Fitting an antibody to a helical face of a sugar-binding protein

How does an antibody grip a surface that is both charged and oily? This site on the sugar ABC transporter substrate-binding protein from Amycolatopsis mixes arginines and glutamates with valine and aromatic side chains, all on helices. Covering nonpolar groups is generally favorable, but taking water away from a charge is costly unless a partner replaces it.

The target sequence is: MLQAQGPTFLPLTADAAARIGASTVLSRAAEADETANACWTSLLAGCSSAARWGLDTRLRRLSEATSVYVGTRWWFSEGSAHRRRVANAQTCIEEAVTEGDGQEFAKAFMGYDHAMACAVVAAGQGHDRHRRS

The starting antibody Fv is: VH: QVQLQESGPGLVAPSQSLSITCTVSGFPLTSYSVNWVRQPPGKGLEWLGMISDEGTPNYNSALKSRLSISKDNSKSQVFLKMNSLHTDDTARYYCARNEWFLMAYWGQGTTLTVSS VL: DIVLTQSPASLSASVGETVTITCRASGNINGNLAWYQQKQGKSPQLLVYYVDNLEDGVPSRFSGSGSGTQYSLKINSLQPEDFGSYYCQHVDLTIYTFGGGTKLEIK

Here is the predicted structure of the unmutated complex.
């Protein structure tokens, strides 16, 4: 039951953001996690389209907040491999929602969380540059 | 398909107020920021301001005292209001949607003439 | 506030030539710069983002470069459709600034 104490879908991203004090990233991760839980519950119940929960918007807001924190130039240059992994994982999440596949949704979200957390960690030196400027 | 379309009064007298509407389709205003940009005849582009997806406006500091940007998410409309018009405010007015903080989608623009 | 100065303000060139347009920022903008193209009578279009990333559909004869306060847009082997105005833009999240523009005219 340890999962009930923290984010279910974005624990690695939330932990990374908390450790470096990226409060906007942490806030967006919490919003995305809450929406992911609602979407997950809807998929498991076999109810109406989970796309109604606006998960794509919450993941985009999280990705944009992350790009601001790490530096938008870095996100489109040195960090572009990370950016592409995050984008690919988001596509997998969206496909799982479209197909109504809750098992694939959970799997794709684990990939998203890992890719996003790696991006936050890898760019820690870029954040140091923002502080010095 | 993402579309933005500006509409306004076309001709306005000096000292009056302007109201221009940007009607959007293909995306929700709750998800994307929208900018206002103008271009006087034969001149360059001037950013006027924007409204964020969450409803927070930001303005060009030189024009801030005369500008107001708002939106109605349910009608998919963004509004630009400008007070105390001068002939120098004659321009083509555009709205543009952000993607990754870039103005990736533009309306066709609407011309405002402030009579000289 | 950041001021962007474009050079030249206008430029005449022939089809097939290579041209370079420059954009100088009043302070370090850390590569938060985009380029827009505006053809006569049309809306601006995003051309290059974050220095050197081409928007989809933009021909590879366009390239961007630069860092710090100095940025350039290069157009190799000009085509008739490339004539028009070019604007650089500083991207600062919620505040945006355009350069004064460069008008590229056919010689």
């Amino acid at each position: 039951m340890l999962q009930a104490q923290g984010p279910t879908f974005l624990p690695l991203t939330a932990d990374a953001a908390a450790r470096i004090g990226a409060s906007t990233v942490l806030s967006r991760a919490a919003e995305a996690d809450e929406t992911a839980n609602a979407c997950w519950t809807s998929l498991l119940a076999g109810c109406s389209s989970a796309a109604r929960w606006g998960l794509d918007t919450r993941l985009r807001r999280l990705s944009e907040a992350t790009s601001v924190y790490v530096g938008t130039r870095w996100w489109f240059s040195e960090g572009s491999a990370h950016r592409r992994r995050v984008a690919n994982a988001q596509t997998c999440i969206e496909e799982a929602v479209t197909e109504g596949d809750g098992q694939e949704f959970a799997k794709a979200f684990m990939g998203y969380d890992h890719a996003m957390a790696c991006a936050v960690v890898a760019a820690g030196q870029g954040h140091d540059r923002h502080r010095r400027s | 398909q993402v579309q933005l379309q500006e509409s306004g009064p076309g001709l306005v007298a000096p000292s009056q107020s302007l109201s221009i509407t940007c009607t959007v389709s293909g995306f929700p205003l709750t998800s994307y920021s929208v900018n206002w940009v103008r271009q006087p005849p034969g001149k360059g582009l001037e950013w006027l301001g924007m409204i964020s997806d969450e409803g927070t406006p930001n303005y060009n500091s030189a024009l801030k005292s005369r500008l107001s940007i708002s939106k109605d998410n349910s009608k998919s409309q963004v509004f630009l209001k400008m007070n105390s018009l001068h002939t120098d405010d004659t321009a083509r007015y555009y709205c543009a949607r952000n993607e990754w903080f870039l103005m990736a989608y533009w309306g066709q623009g609407t011309t405002l003439t402030v009579s000289s | 506030d950041i001021v962007l100065t474009q050079s030249p303000a206008s430029l005449s060139a022939s089809v097939g030539e290579t041209v370079t347009i420059t954009c100088r920022a009043s302070g370090n903008i850390n590569g938060n710069l985009a380029w827009y193209q505006q053809k006569q009578g049309k809306s601006p279009q995003l051309l290059v983002y974050y220095v050197d990333n081409l928007e989809d559909g933009v021909p590879s004869r366009f390239s961007g470069s630069g860092s710090g306060t100095q940025y350039s847009l290069k157009i190799n082997s000009l085509q008739p459709e490339d004539f028009g105005s070019y604007y650089c833009q500083h991207v600062d999240l919620t505040i945006y600034t355009f350069g004064g523009g460069t008008k590229l005219e056919i010689k």

Every statement about binding here is inferred from computed structures, with nothing measured. Numbering runs sequentially along each chain, and antibody residues are marked heavy-chain or light-chain.

At the start, heavy-chain W100 and F101 lie against the target between S63 and F76. Heavy-chain D53 and E54 form salt bridges with target R61 and R28 respectively, and light-chain D52 pairs with target R73.

The first candidate carries heavy-chain Y32W in CDR-H1, where the tyrosine rests against target R60. Would this count as affinity maturation?

Result: Yes, predicted affinity improves, and the mutation is carried forward. Tryptophan rests against the same arginine, and its broader ring probably offers more surface to the flat, positively charged end of that side chain.

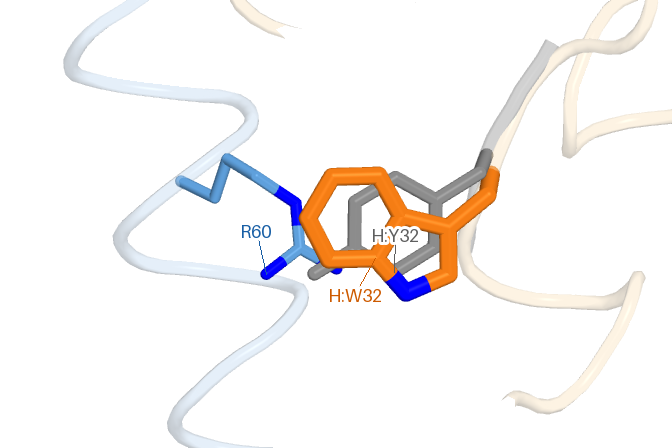
Heavy-chain Y32W beside target R60, with the old side chain gray, the new one orange and target residues blue. Only one of the repeated predictions is pictured each time, with dashes for its possible hydrogen bonds; only those that persist from model to model count as bonds in the text.

Light-chain G31, in CDR-L1, only grazes target R73. Would trading the best design so far for the G31R variant improve binding?

Result: No, it is a large predicted setback. The antibody has no reliable modelled placement. Repulsion from R73 is a plausible cause, as is the added bulk.

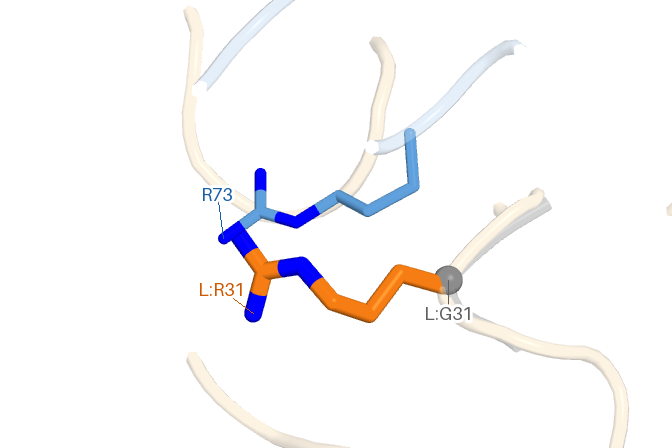
Light-chain G31R near target R73, with the variant overlaid on the earlier design's pose.

Light-chain D52, in CDR-L2, forms a salt bridge with target R73. Does D52W weaken binding?

Result: Yes, predicted binding falls sharply. No convincing complex emerges. Tryptophan removes the negative charge and adds a large ring, and this candidate alone cannot separate those effects.

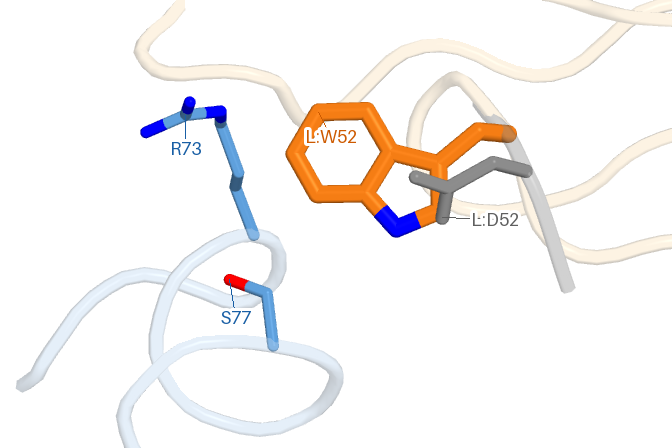
Light-chain D52W with target R73 and S77.

Light-chain L93, in CDR-L3, sits against target V68. Is L93I an upgrade or a downgrade?

Result: A large predicted downgrade. Isoleucine still touches V68, so the contacts do not explain the loss. Its branch lies closer to the backbone and may suit this loop poorly.

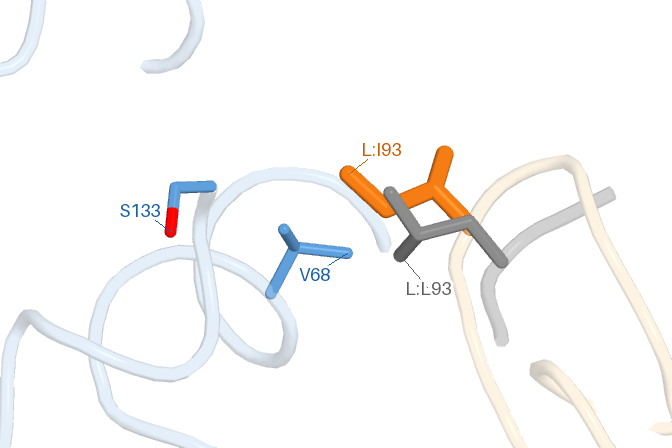
Light-chain L93I with target V68 and S133.

Light-chain D52S puts a small polar residue in place of the aspartate paired with target R73. Would it mature affinity?

Result: No, it is expected to erode affinity severely. The binding arrangement is uncertain. Since small serine and large tryptophan both fare badly, the lost salt bridge is the likeliest shared cause.

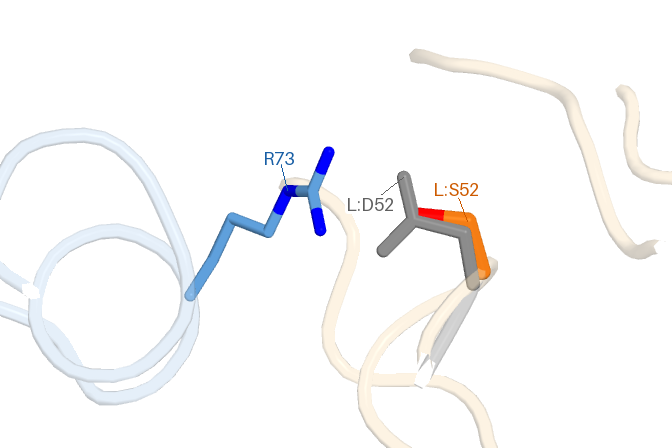
Light-chain D52S near target R73, superimposed on the earlier design's pose.

Heavy-chain W32Y restores the tyrosine against target R60, while light-chain G31D replaces the glycine that grazes target R73. Would this pair improve on the best design so far?

Result: No, the predicted change is lateral, and neither mutation is kept. The tyrosine contacts R60, and the aspartate lies against R73 and forms a salt bridge with it. Light-chain Y50 trades its backbone hydrogen bond to R73 for packing, light-chain G66 gains such a bond, and heavy-chain S31 loses its packing against target T57. The new salt bridge may offset giving up tryptophan, but G31D is not tested alone.

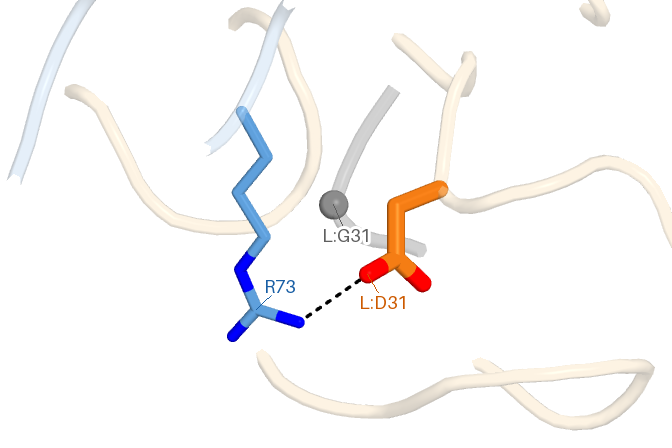
Light-chain G31D with target R73.

Heavy-chain F101, in CDR-H3, lies across target E64 and V68. Does adding a hydroxyl through F101Y weaken binding?

Result: Yes, and the predicted loss is large. Tyrosine keeps both contacts and adds a hydrogen bond to the backbone of E64, so the contacts offer no clear explanation. Perhaps stripping water from the hydroxyl costs more than the bond repays.

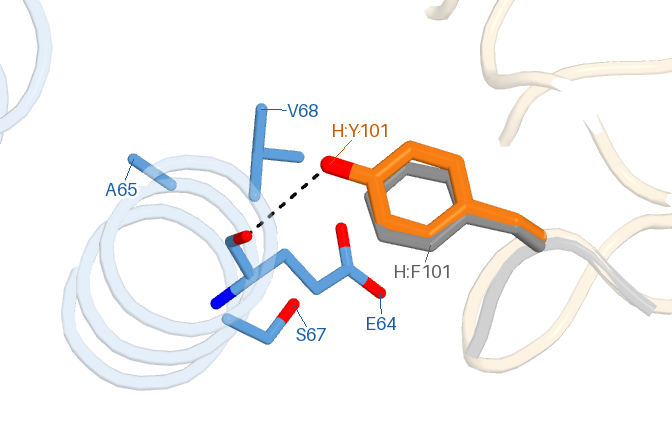
Heavy-chain F101Y with target E64, A65, S67 and V68.

Heavy-chain F101L replaces that same ring on target E64 and V68 with a smaller nonpolar group. Is this an upgrade or a downgrade?

Result: A downgrade in computed binding. Leucine touches E64 but loses V68, and the antibody shifts. Heavy-chain E54 switches its salt bridge from target R28 to R58, and heavy-chain W100 leaves target S67 and meets R60, among other changes. The phenyl ring's reach and shape seem to help hold the interface in register.

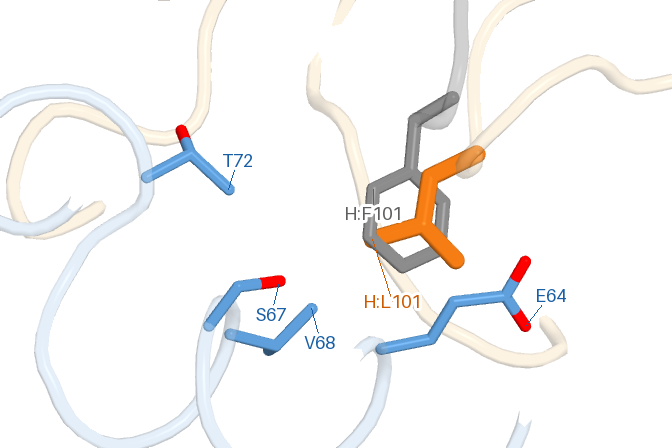
Heavy-chain F101L with target E64, S67, V68 and T72.

Heavy-chain W100, also in CDR-H3, nestles among target S63, E64, S67, W75 and F76. Would W100N be an affinity-maturing mutation?

Result: No, modelled affinity drops steeply. The antibody finds no dependable position, probably because a small polar amide cannot fill the space that tryptophan occupies beside the target's aromatic rings.

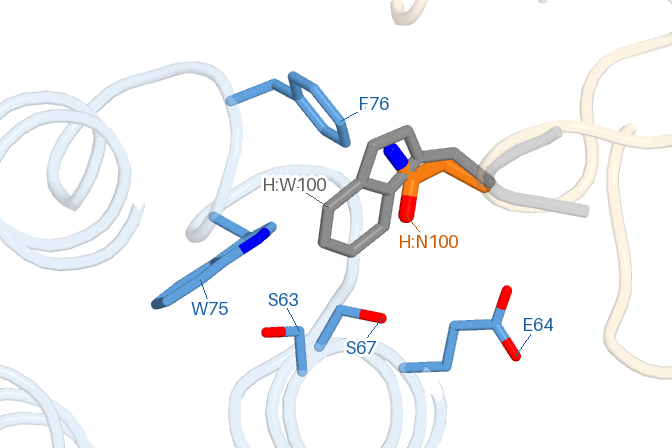
Heavy-chain W100N with target S63, E64, S67, W75 and F76.

Light-chain N53, in CDR-L2, only brushes target R73 and F76. Would switching to the N53Y variant give a better binder?

Result: No, the prediction is a major setback. With no trustworthy structure, the cause is unclear, though a ring here might crowd the neighboring salt bridge between light-chain D52 and R73.

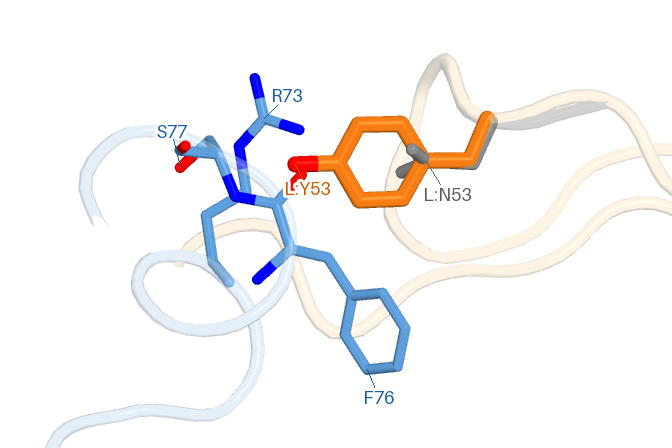
Light-chain N53Y placed on the earlier design's pose, with target R73, F76 and S77.

Heavy-chain W32Q exchanges the ring against target R60 for a flexible amide. Does it weaken binding?

Result: Yes, binding is predicted to be much weaker. The complex is no longer well defined. Glutamine can form hydrogen bonds, but this arginine appears to prefer an aromatic face.

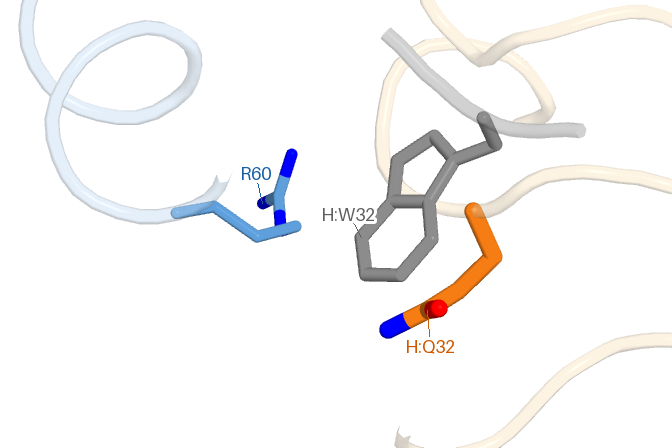
Heavy-chain W32Q with target R60.

Heavy-chain T30, in CDR-H1, makes a backbone hydrogen bond to target R61, while heavy-chain S52, in CDR-H2, has no lasting target contact. Is combining T30F with S52T an upgrade or a downgrade?

Result: A predicted upgrade, and both mutations join the best design so far. Phenylalanine keeps the backbone bond and adds packing against target T57, while heavy-chain P28 now meets target W53. The new threonine still makes no steady contact with the target. Wider nonpolar coverage could explain the gain, but so could an effect of S52T on loop shape, so neither mutation earns the credit alone.

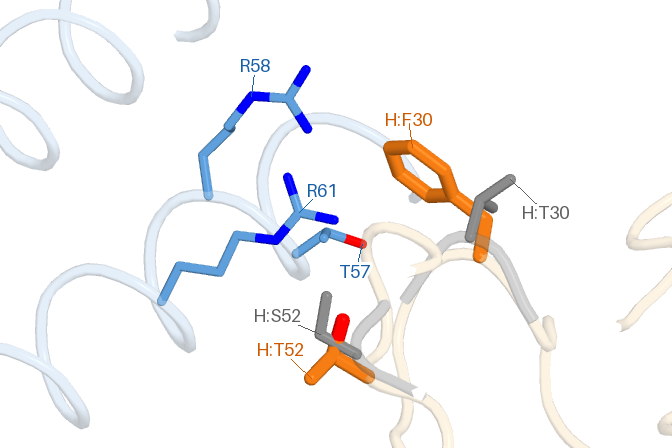
Heavy-chain T30F and S52T with target T57, R58 and R61.

Heavy-chain W32F puts a smaller ring where tryptophan leans on target R60. Would this mature affinity?

Result: No, predicted affinity stays about flat, and tryptophan remains. Phenylalanine also leans on R60. An aromatic face seems to matter more than its size, so ring area alone is unlikely to explain tryptophan's earlier advantage over tyrosine.

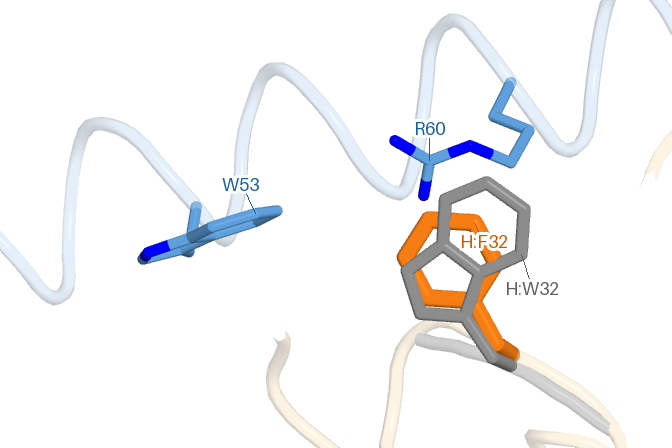
Heavy-chain W32F with target W53 and R60.

Light-chain L93P puts proline in place of the CDR-L3 leucine touching target V68. Would this candidate improve on the best design so far?

Result: Yes, it is a predicted improvement, and proline is kept. It touches V68 just as leucine and isoleucine do, so that contact cannot explain their different outcomes. Proline restricts the backbone and may steady a loop shape that suits the target.

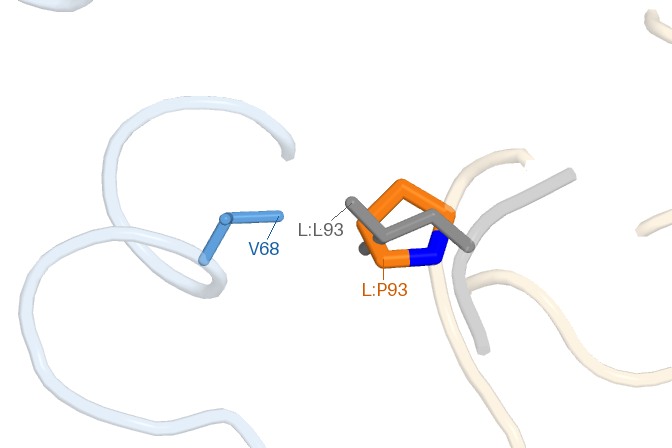
Light-chain L93P with target V68.

Heavy-chain S31, in CDR-H1, sits against target T57 and forms a hydrogen bond with it. Does S31D weaken binding?

Result: Yes, computed binding is weaker. Aspartate keeps both interactions and adds a backbone hydrogen bond to target R60, but heavy-chain E54 loses its packing against target R61. The new charge forms no salt bridge, so it may give up water without enough compensation.

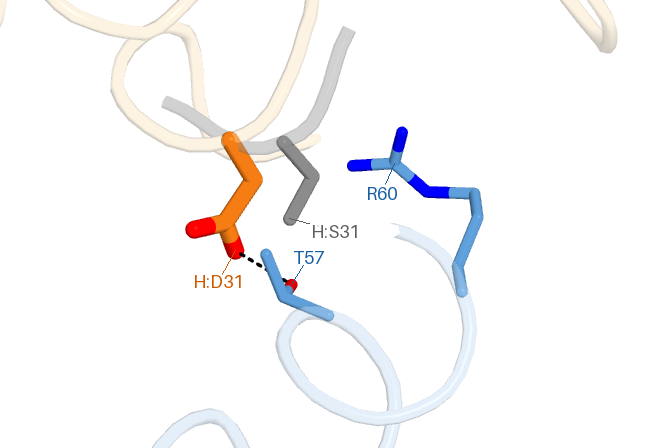
Heavy-chain S31D with target T57 and R60.

Light-chain N53W enlarges the asparagine that skims target R73 and F76. Is it an upgrade or a downgrade?

Result: A predicted downgrade. Tryptophan lies against F76 and forms a hydrogen bond to its backbone, gains that leave the loss unexplained. Together with the tyrosine variant, this suggests that bulky rings carry a cost here.

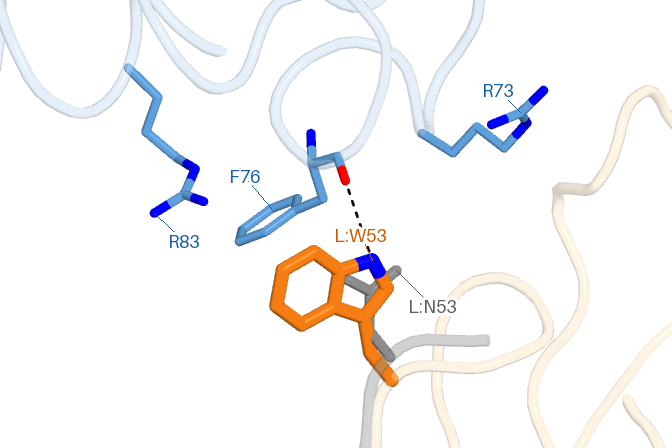
Light-chain N53W with target R73, F76 and R83.

Heavy-chain F101K replaces the ring on target E64 and V68, while light-chain Y49S replaces a framework tyrosine resting on target F76. Would the pair mature affinity?

Result: No, expected affinity erodes greatly. Lysine only grazes target V68 and T72 and makes no salt bridge with E64, while serine scarcely reaches F76. Light-chain N53 now contacts F76, and heavy-chain D53 comes near the like charge of E64. Losing both aromatic contacts probably hurts, though each mutation's share is unknown.

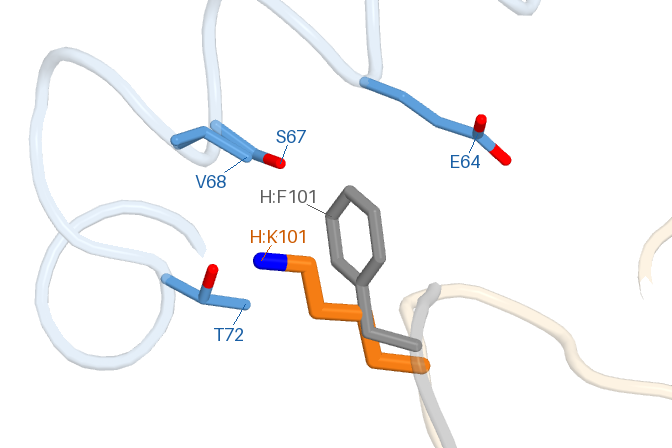
Heavy-chain F101K with target E64, S67, V68 and T72.

The best design overall carries heavy-chain T30F, Y32W and S52T with light-chain L93P. It is predicted to bind far better than the starting antibody, and its interface is modelled with confidence.

Its sequence is: VH: QVQLQESGPGLVAPSQSLSITCTVSGFPLFSWSVNWVRQPPGKGLEWLGMITDEGTPNYNSALKSRLSISKDNSKSQVFLKMNSLHTDDTARYYCARNEWFLMAYWGQGTTLTVSS VL: DIVLTQSPASLSASVGETVTITCRASGNINGNLAWYQQKQGKSPQLLVYYVDNLEDGVPSRFSGSGSGTQYSLKINSLQPEDFGSYYCQHVDPTIYTFGGGTKLEIK

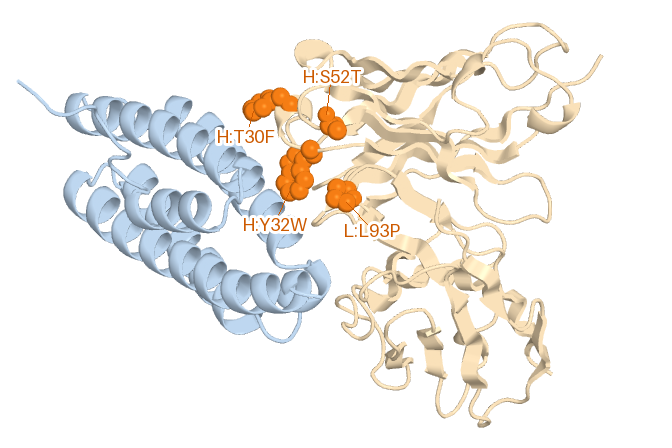
The whole final complex, with the target pale blue, the antibody pale orange and side chains that differ from the start as orange spheres.

What, then, does this target want? The predictions favor an aromatic core, with heavy-chain W100 reaching target W75 and F76, heavy-chain F101 spanning target E64 and V68, and tryptophan or phenylalanine at heavy-chain position 32 against target R60. Light-chain Y49 and Y50 also cover F76, and proline is the best residue tried at light-chain position 93 beside V68. Heavy-chain F30, favored together with heavy-chain T52, extends the final interface over target W53 and T57.

Around this core, acidic side chains meet arginines. Light-chain D52 with target R73 has the strongest support. Heavy-chain D53 and E54 also form modelled salt bridges, both with target R61 and the latter with target R28, though neither is varied.

The predictions disfavor removing the light-chain D52 charge, placing arginine at light-chain position 31 or aspartate at heavy-chain position 31, putting large rings at light-chain position 53, and trading core aromatics for polar side chains. Even conservative mutations such as heavy-chain F101Y and light-chain L93I fare badly, so neither chemical similarity nor an added contact is enough to promise better predicted binding.